User: The target is TomB, the Hha toxicity modulator of Escherichia coli O157:H7: MDEYSPKRHDIAQLKFLCETLYHDCLANLEESNHGWVNDPTSAINLQLNELIEHIATFALNYKIKYNEDNKLIEQIDEYLDDTFMLFSSYGINMQDLQKWRKSGNRLFRCFVNATKENPASLSC

The starting design is a 66-residue minibinder: SKEEEIARLEKELKETEEDLEITIKKILEAQAKGDKKAFNFLTDLGQLLIKLKWLYKKEIQRVKSQ

Predicted structure:
């Protein structure tokens, strides 16, 4: 397959980072006995926070470089906020979990539209 | 007090978020004008503001948990 355009390459990387965050969140939920014992200071939560910051920086650079896909960037920002809030408390709030799942679904639908790939199920 | 510290931190967070929005707008304006000096400075500032935003968010949660 021929090389993708620089923009297509960058959006694929942004999607990969968001997918990595999503899978790390699922792993954290499993380790926290399905959210009952979340520890915001755990190594996993610190790693999640570093990945959140990395994605936010990449999204800023994407917006500067292309000045396109503002809806995708907005959905990334919303997903990052929801992810942060989900794991910021001792124990997992079910309303926060629902917000996180919904913003994740919207985000990955935005990636499908921006990349013209078939929707990937998040196994939710 | 704890409540006063949280309020102060939330104010700082809001100001940081507002500064980030303004900075992004100015980055795009500098890019359109071809002003490379302003673009580089504002891009560095934008990256710093992202780090500061998440630092304030973390500090607010730390204080709340005390």
């Amino acid at each position: 397959m021929d090389e993708y355009s620089p923009k297509r390459h960058d959006i694929a990387q942004l999607k990969f980072l968001c997918e990595t965050l999503y899978h790390d969140c699922l792993a954290n939920l499993e380790e926290s006995n399905h959210g009952w014992v979340n520890d915001p200071t755990s190594a996993i939560n610190l790693q999640l926070n570093e990945l959140i910051e990395h994605i936010a920086t990449f999204a800023l650079n994407y917006k500067i470089k292309y000045n396109e896909d503002n809806k995708l960037i907005e959905q990334i920002d919303e997903y990052l906020d929801d992810t942060f809030m989900l794991f910021s408390s001792y124990g997992i709030n079910m309303q926060d979990l629902q917000k996180w799942r919904k913003s994740g679904n919207r985000l990955f639908r935005c990636f499908v539209n921006a990349t013209k790939e078939n929707p990937a199920s998040l196994s939710c | 007090s704890k409540e006063e510290e949280i309020a102060r931190l939330e104010k700082e967070l809001k100001e940081t978020e507002e500064d980030l929005e303004i900075t992004i707008k100015k980055i795009l304006e500098a890019q359109a004008k071809g002003d490379k000096k302003a673009f580089n400075f504002l891009t560095d500032l934008g990256q710093l503001l992202i780090k500061l935003k998440w630092l304030y968010k973390k500090e607010i949660q730390r204080v709340k948990s005390q």

Where do they meet?

Model: On a mostly helical face of TomB. Every structure and binding outcome here is computed, not measured. Binder I24, I27 and L28 in helix 1, with F39 in helix 2, cover target L60, K63, I64 and N67. Further along helix 2, I50 meets target A56 and L60, and W54 nestles among target I52, E53, L80, D81 and F84. Binder K57, K58 and Q61 gather around target F84, with K57 forming a salt bridge to target D81.

User: Call the best design so far the template. What does G46→A + Q61→A do to it?

Model: Predicted affinity falls. Binder G46 only grazes target L60, while Q61 rests against target F84 and S88. Alanine shortens that reach, but the new pose is uncertain, and neither change can be singled out.

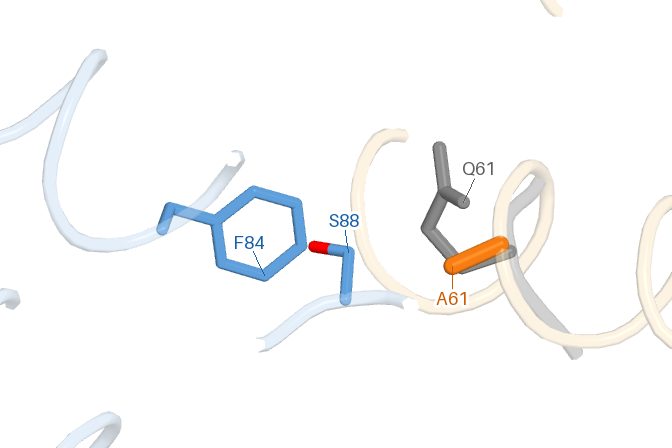
Q61→A beside target F84 and S88, with the old side chain gray, the new one orange and target residues blue. Throughout, dashed lines are the polar contacts of just the one model drawn; the discussion ignores those that don't recur across predictions.

User: What about G46→A + L52→D?

Model: Predicted affinity falls sharply. Binder L52 has no steady target contact and the design finds no reliable placement, so contacts leave the loss unexplained.

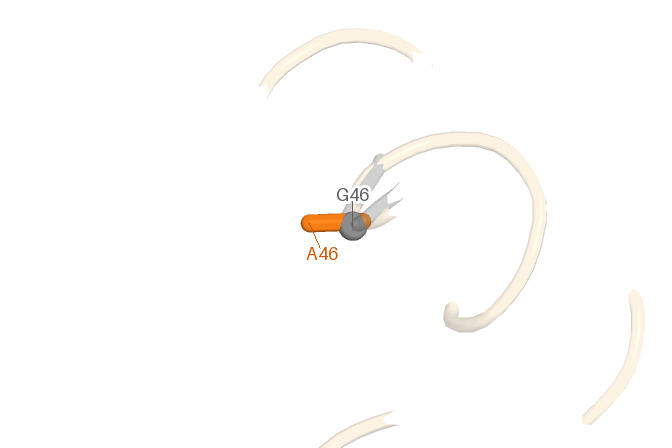
G46→A, with the old binder overlaid on the new pose and no target residue nearby.

User: And F39→Y + K51→N?

Model: There is a large fall in predicted affinity, with no dependable pose. Binder F39 lies against target I64, where an added hydroxyl may be unwelcome. Asparagine also removes a positive charge that skims target E53. Either could matter.

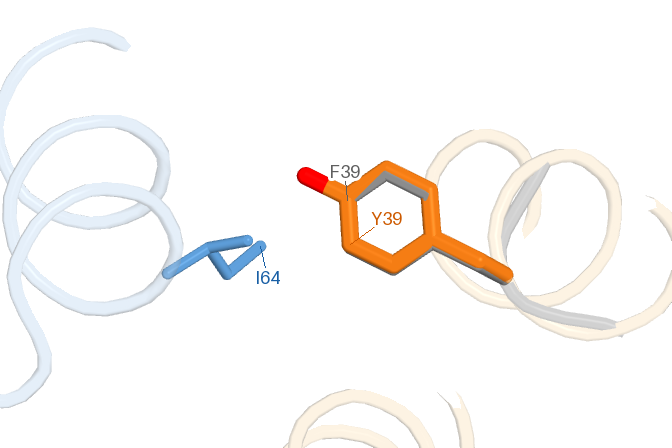
F39→Y beside target I64.

User: How does L28→E + W54→F fare?

Model: Predicted affinity falls steeply. Glutamate puts a charge where binder L28 meets target N67, and phenylalanine may be too small to span W54's site, from target I52 to F84. That is inference, since the new arrangement is unresolved.

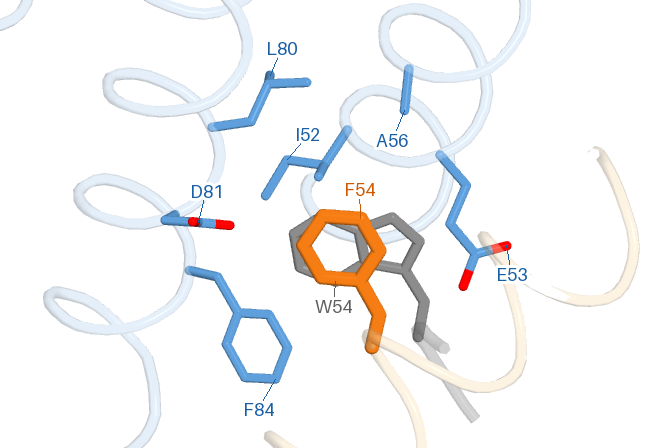
W54→F among target I52, E53, A56, L80, D81 and F84.

User: What happens with T16→I + L48→V?

Model: Predicted affinity falls, and the pose becomes doubtful. Neither binder position, one in each helix, steadily touches TomB. Valine favors helices less than leucine does, but the contacts offer no explanation.

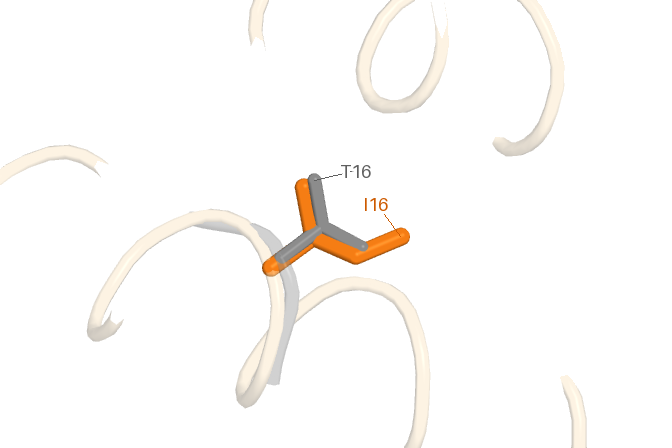
T16→I, with no target residue nearby.

User: And G46→W + I50→L + K51→Y?

Model: Predicted affinity falls a long way, leaving no trustworthy pose. These helix 2 positions face target E53, A56 and L60. Two new aromatic rings might crowd that stretch, while leucine reshapes binder I50's hydrophobic contact.

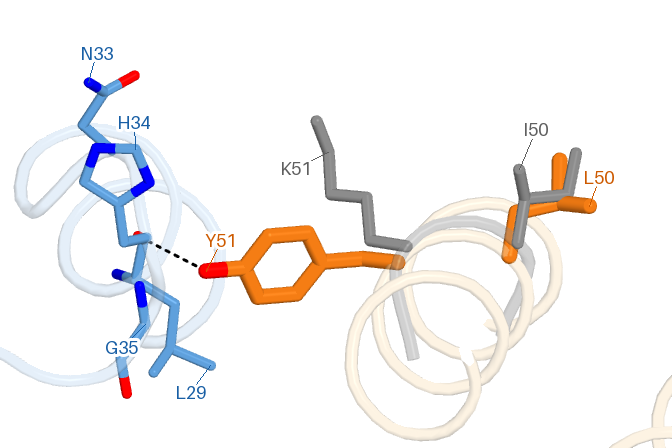
K51→Y and I50→L near target L29, N33, H34 and G35, with the old binder overlaid on the new pose.

User: What does I24→Y + W54→V give?

Model: A large fall in predicted affinity. Tyrosine adds bulk where binder I24 meets target L60 and K63, and valine removes W54's broad ring. Both patches may suffer, though the new contacts are unclear.

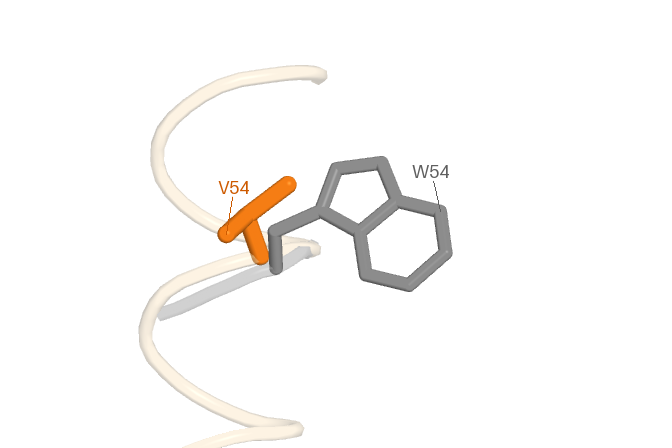
W54→V, with the old binder overlaid on the new pose and no target residue nearby.

User: How about E17→K + L45→K + L52→D?

Model: Predicted affinity rises, and this becomes the template. None of these positions steadily contacts TomB before or after, but binder K58 gains a salt bridge to target E53. A more positive binder may suit this site's acidic residues. L52→D also appears in an earlier losing design, so its own effect is unknown.

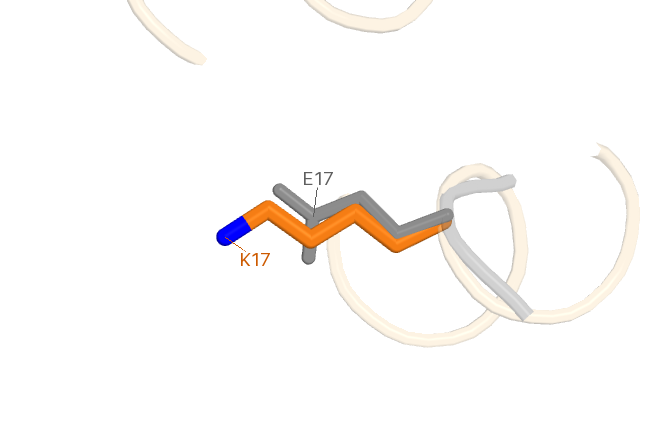
E17→K, with no target residue nearby.

User: What follows from W54→V + K57→W + K58→E?

Model: Predicted affinity falls heavily, and the binder has no settled position. The changes remove its W54 ring and the lysines that pair with target D81 and E53. Binder E58 might also repel target E53.

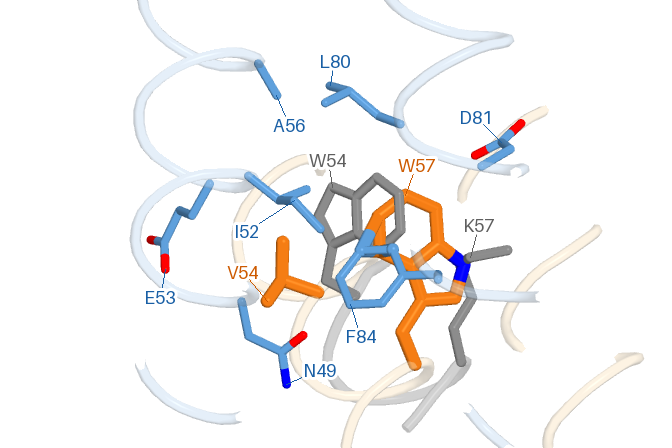
W54→V and K57→W near target I52, E53, D81 and F84.

User: And L48→K + Q61→A?

Model: Predicted affinity holds about level, so the template stays. Binder position 48 remains off the interface, while A61 gives up target F84 and S88 and just brushes M85. Other shifts may cancel out: for example, target I64 gains binder L28 but loses binder F39.

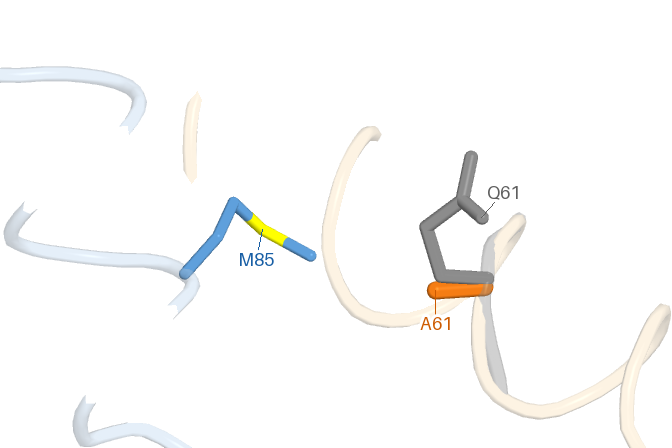
Q61→A near target M85, with the old binder overlaid on the new pose.

User: What about G46→A + L55→M?

Model: Predicted affinity rises, and both changes enter the template. Binder A46 now sits against target L60, while position 55 still makes no steady contact. Binder K53 gains a salt bridge to target D81, and L28 and K51 settle against target I64 and E53, although binder I50 loses its packing. Alanine's methyl may fill a small gap and steady the helix, but G46→A also occurs in two losing designs, so any benefit seems to depend on context.

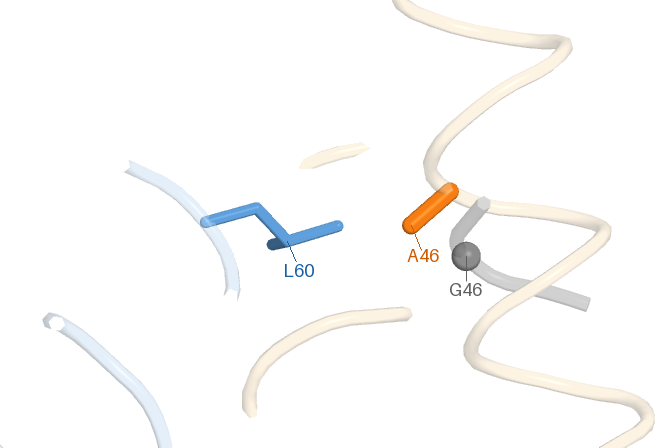
G46→A beside target L60.

User: How does I24→W + Q31→E + Q47→W do?

Model: Predicted affinity falls sharply, with no credible pose. Binder I24 leans on target L60 and Q47 skims target T57 and L60, so two tryptophans may overfill that area. Binder E31 also brings a charge near the target's hydrophobic I64.

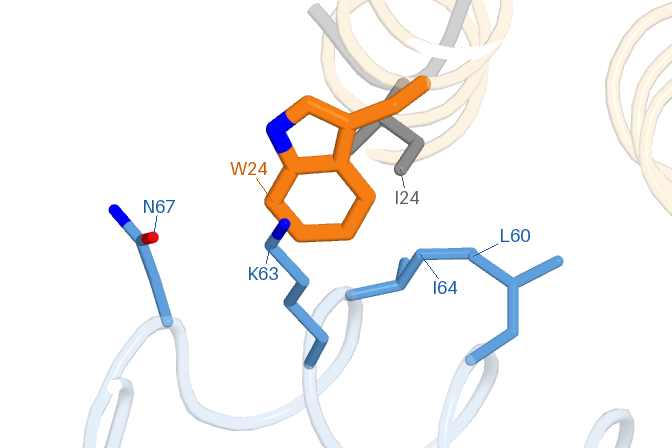
I24→W near target L60, K63, I64 and N67.

User: And F41→Y + L48→K?

Model: Predicted affinity rises slightly, and the template takes both. Neither helix 2 position holds a target contact before or after. A more polar binder surface may help, but the interface does not explain the gain.

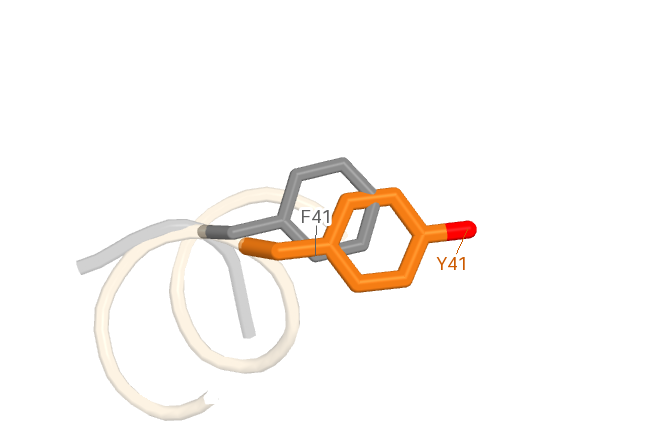
F41→Y, with no target residue nearby.

User: What does K51→R + W54→Y do?

Model: Predicted affinity falls greatly. Arginine loses binder K51's salt bridge to target E53. Tyrosine keeps target I52 and F84, but loses W54's contacts with target E53 and A56 and its hydrogen bond to D81. Similar chemistry apparently cannot stand in for shape at one or both positions.

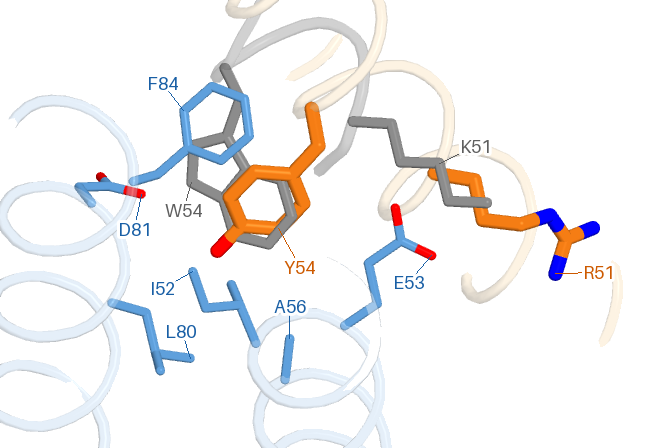
W54→Y and K51→R among target I52, E53, A56, D81 and F84.

User: How about I24→T + K58→M?

Model: The result is a large fall in predicted affinity. Binder T24 touches target K63 instead of L60, and M58 keeps target F84 but trades S88 for N49. Binder A46 also leaves target L60, and binder K53 loses its salt bridge. New hydrogen bonds from binder Q31 and Q47 seem not to compensate.

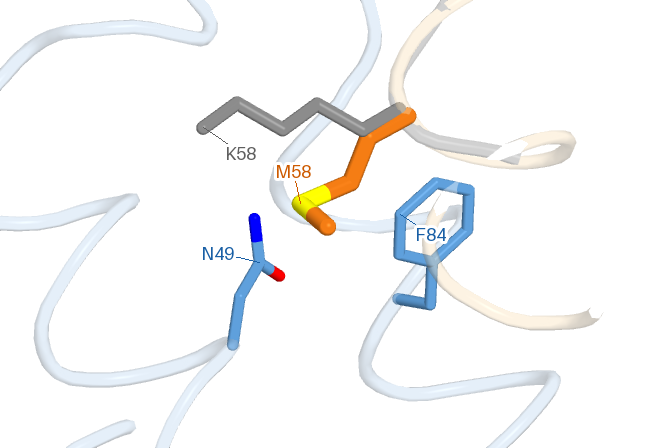
K58→M near target N49 and F84, with the old binder overlaid on the new pose.

User: And Q31→N + K57→R + Q61→R?

Model: Predicted affinity falls. Binder R57 and R61 form salt bridges with target D81 and D96, the latter replacing a hydrogen bond, and position 31 still grazes target I64. Binder K58 loses target S88, but the contacts hardly explain the result: extra salt bridges guarantee no gain.

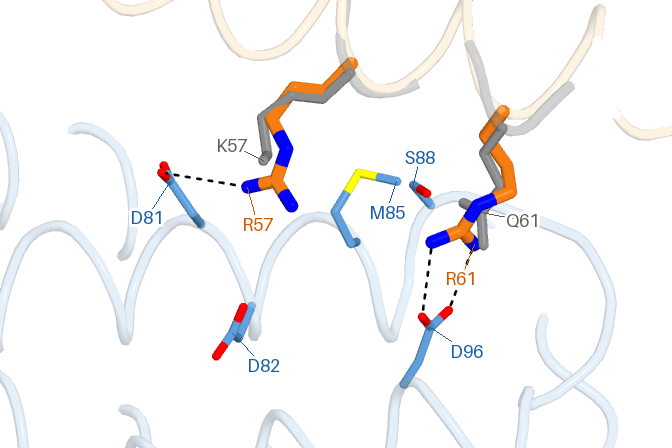
Q61→R and K57→R near target D81, M85, S88 and D96.

User: What happens with K51→R + K57→V?

Model: Predicted affinity falls steeply. Binder R51 again lacks the bridge to target E53, and V57 lies against target F84 and M85, abandoning D81. Binder Q61 also loses its hydrogen bond to target D96. Poorer engagement of these acidic residues is a plausible cause.

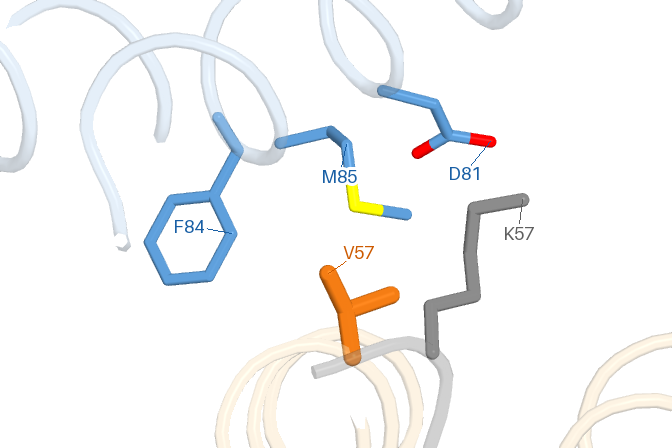
K57→V beside target D81, F84 and M85.

User: What about L28→G + Q31→L?

Model: Predicted affinity falls far, and the placement is unreliable. Glycine removes the binder side chain covering target I64 and N67 and may loosen helix 1. Leucine at binder position 31, on that patch's edge, does not rescue the design.

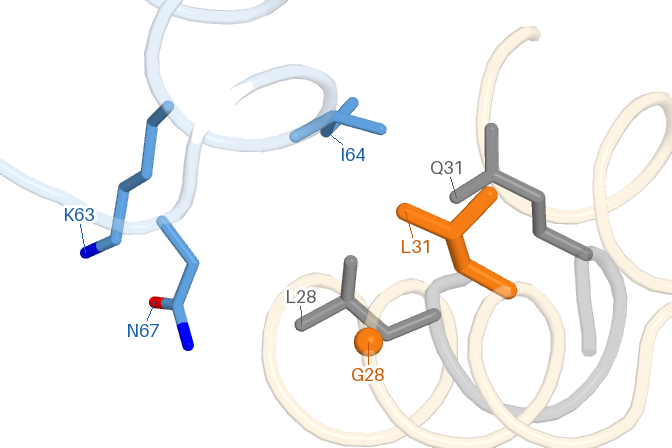
L28→G and Q31→L near target K63, I64 and N67.

User: And Y41→F + Q61→E?

Model: Predicted affinity falls sharply, without a convincing pose. Binder position 41, outside the template's interface, regains its starting residue. Binder Q61 touches target M85 and hydrogen-bonds to target D96, so glutamate may turn an attraction into repulsion.

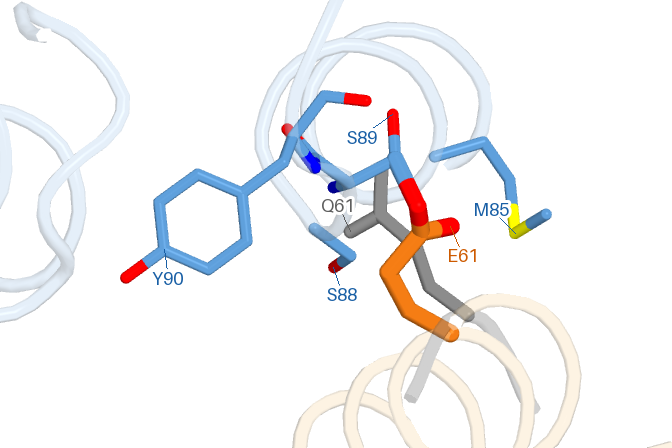
Q61→E near target M85, S88, S89 and Y90, with the old binder overlaid on the new pose.

User: Which design is best overall?

Model: The one carrying E17→K + F41→Y + L45→K + G46→A + L48→K + L52→D + L55→M: SKEEEIARLEKELKETKEDLEITIKKILEAQAKGDKKAFNYLTDKAQKLIKDKWMYKKEIQRVKSQ

Its predicted affinity is far above the start's, and its interface is modelled with confidence. Of the changed residues, only A46 steadily touches TomB.

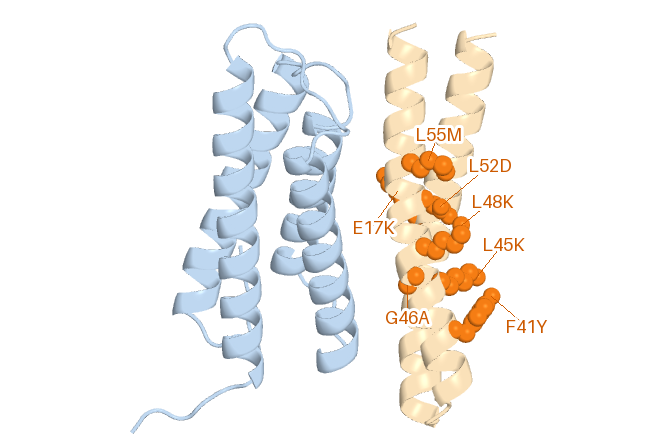
The final complex, with the target pale blue, the binder pale orange and side chains that differ from the start as orange spheres.

User: So what does TomB want from a binder?

Model: The predictions favor tryptophan at binder position 54, spanning target I52, E53, A56 and F84 and hydrogen-bonding to D81. Around it they favor lysines: K51 and K53 pairing with target E53 and D81, K57 against target D81 and M85, and K58 against target F84 and S88. Glutamine at 61 suits target M85 and D96, though one design tolerates alanine. The target's L60 and I64 patch takes hydrophobic cover from binder I24, I27, L28, F39 and a small A46. Away from the interface, trading leucines for charged residues accompanies some gains.

The predictions disfavor shrinking binder W54, putting bulky rings near target L60, stripping the hydrophobic side chains from binder positions 24 or 28, replacing binder K51, and placing glutamate at binder positions 58 or 61. Every design combines changes, so each of these preferences remains an inference.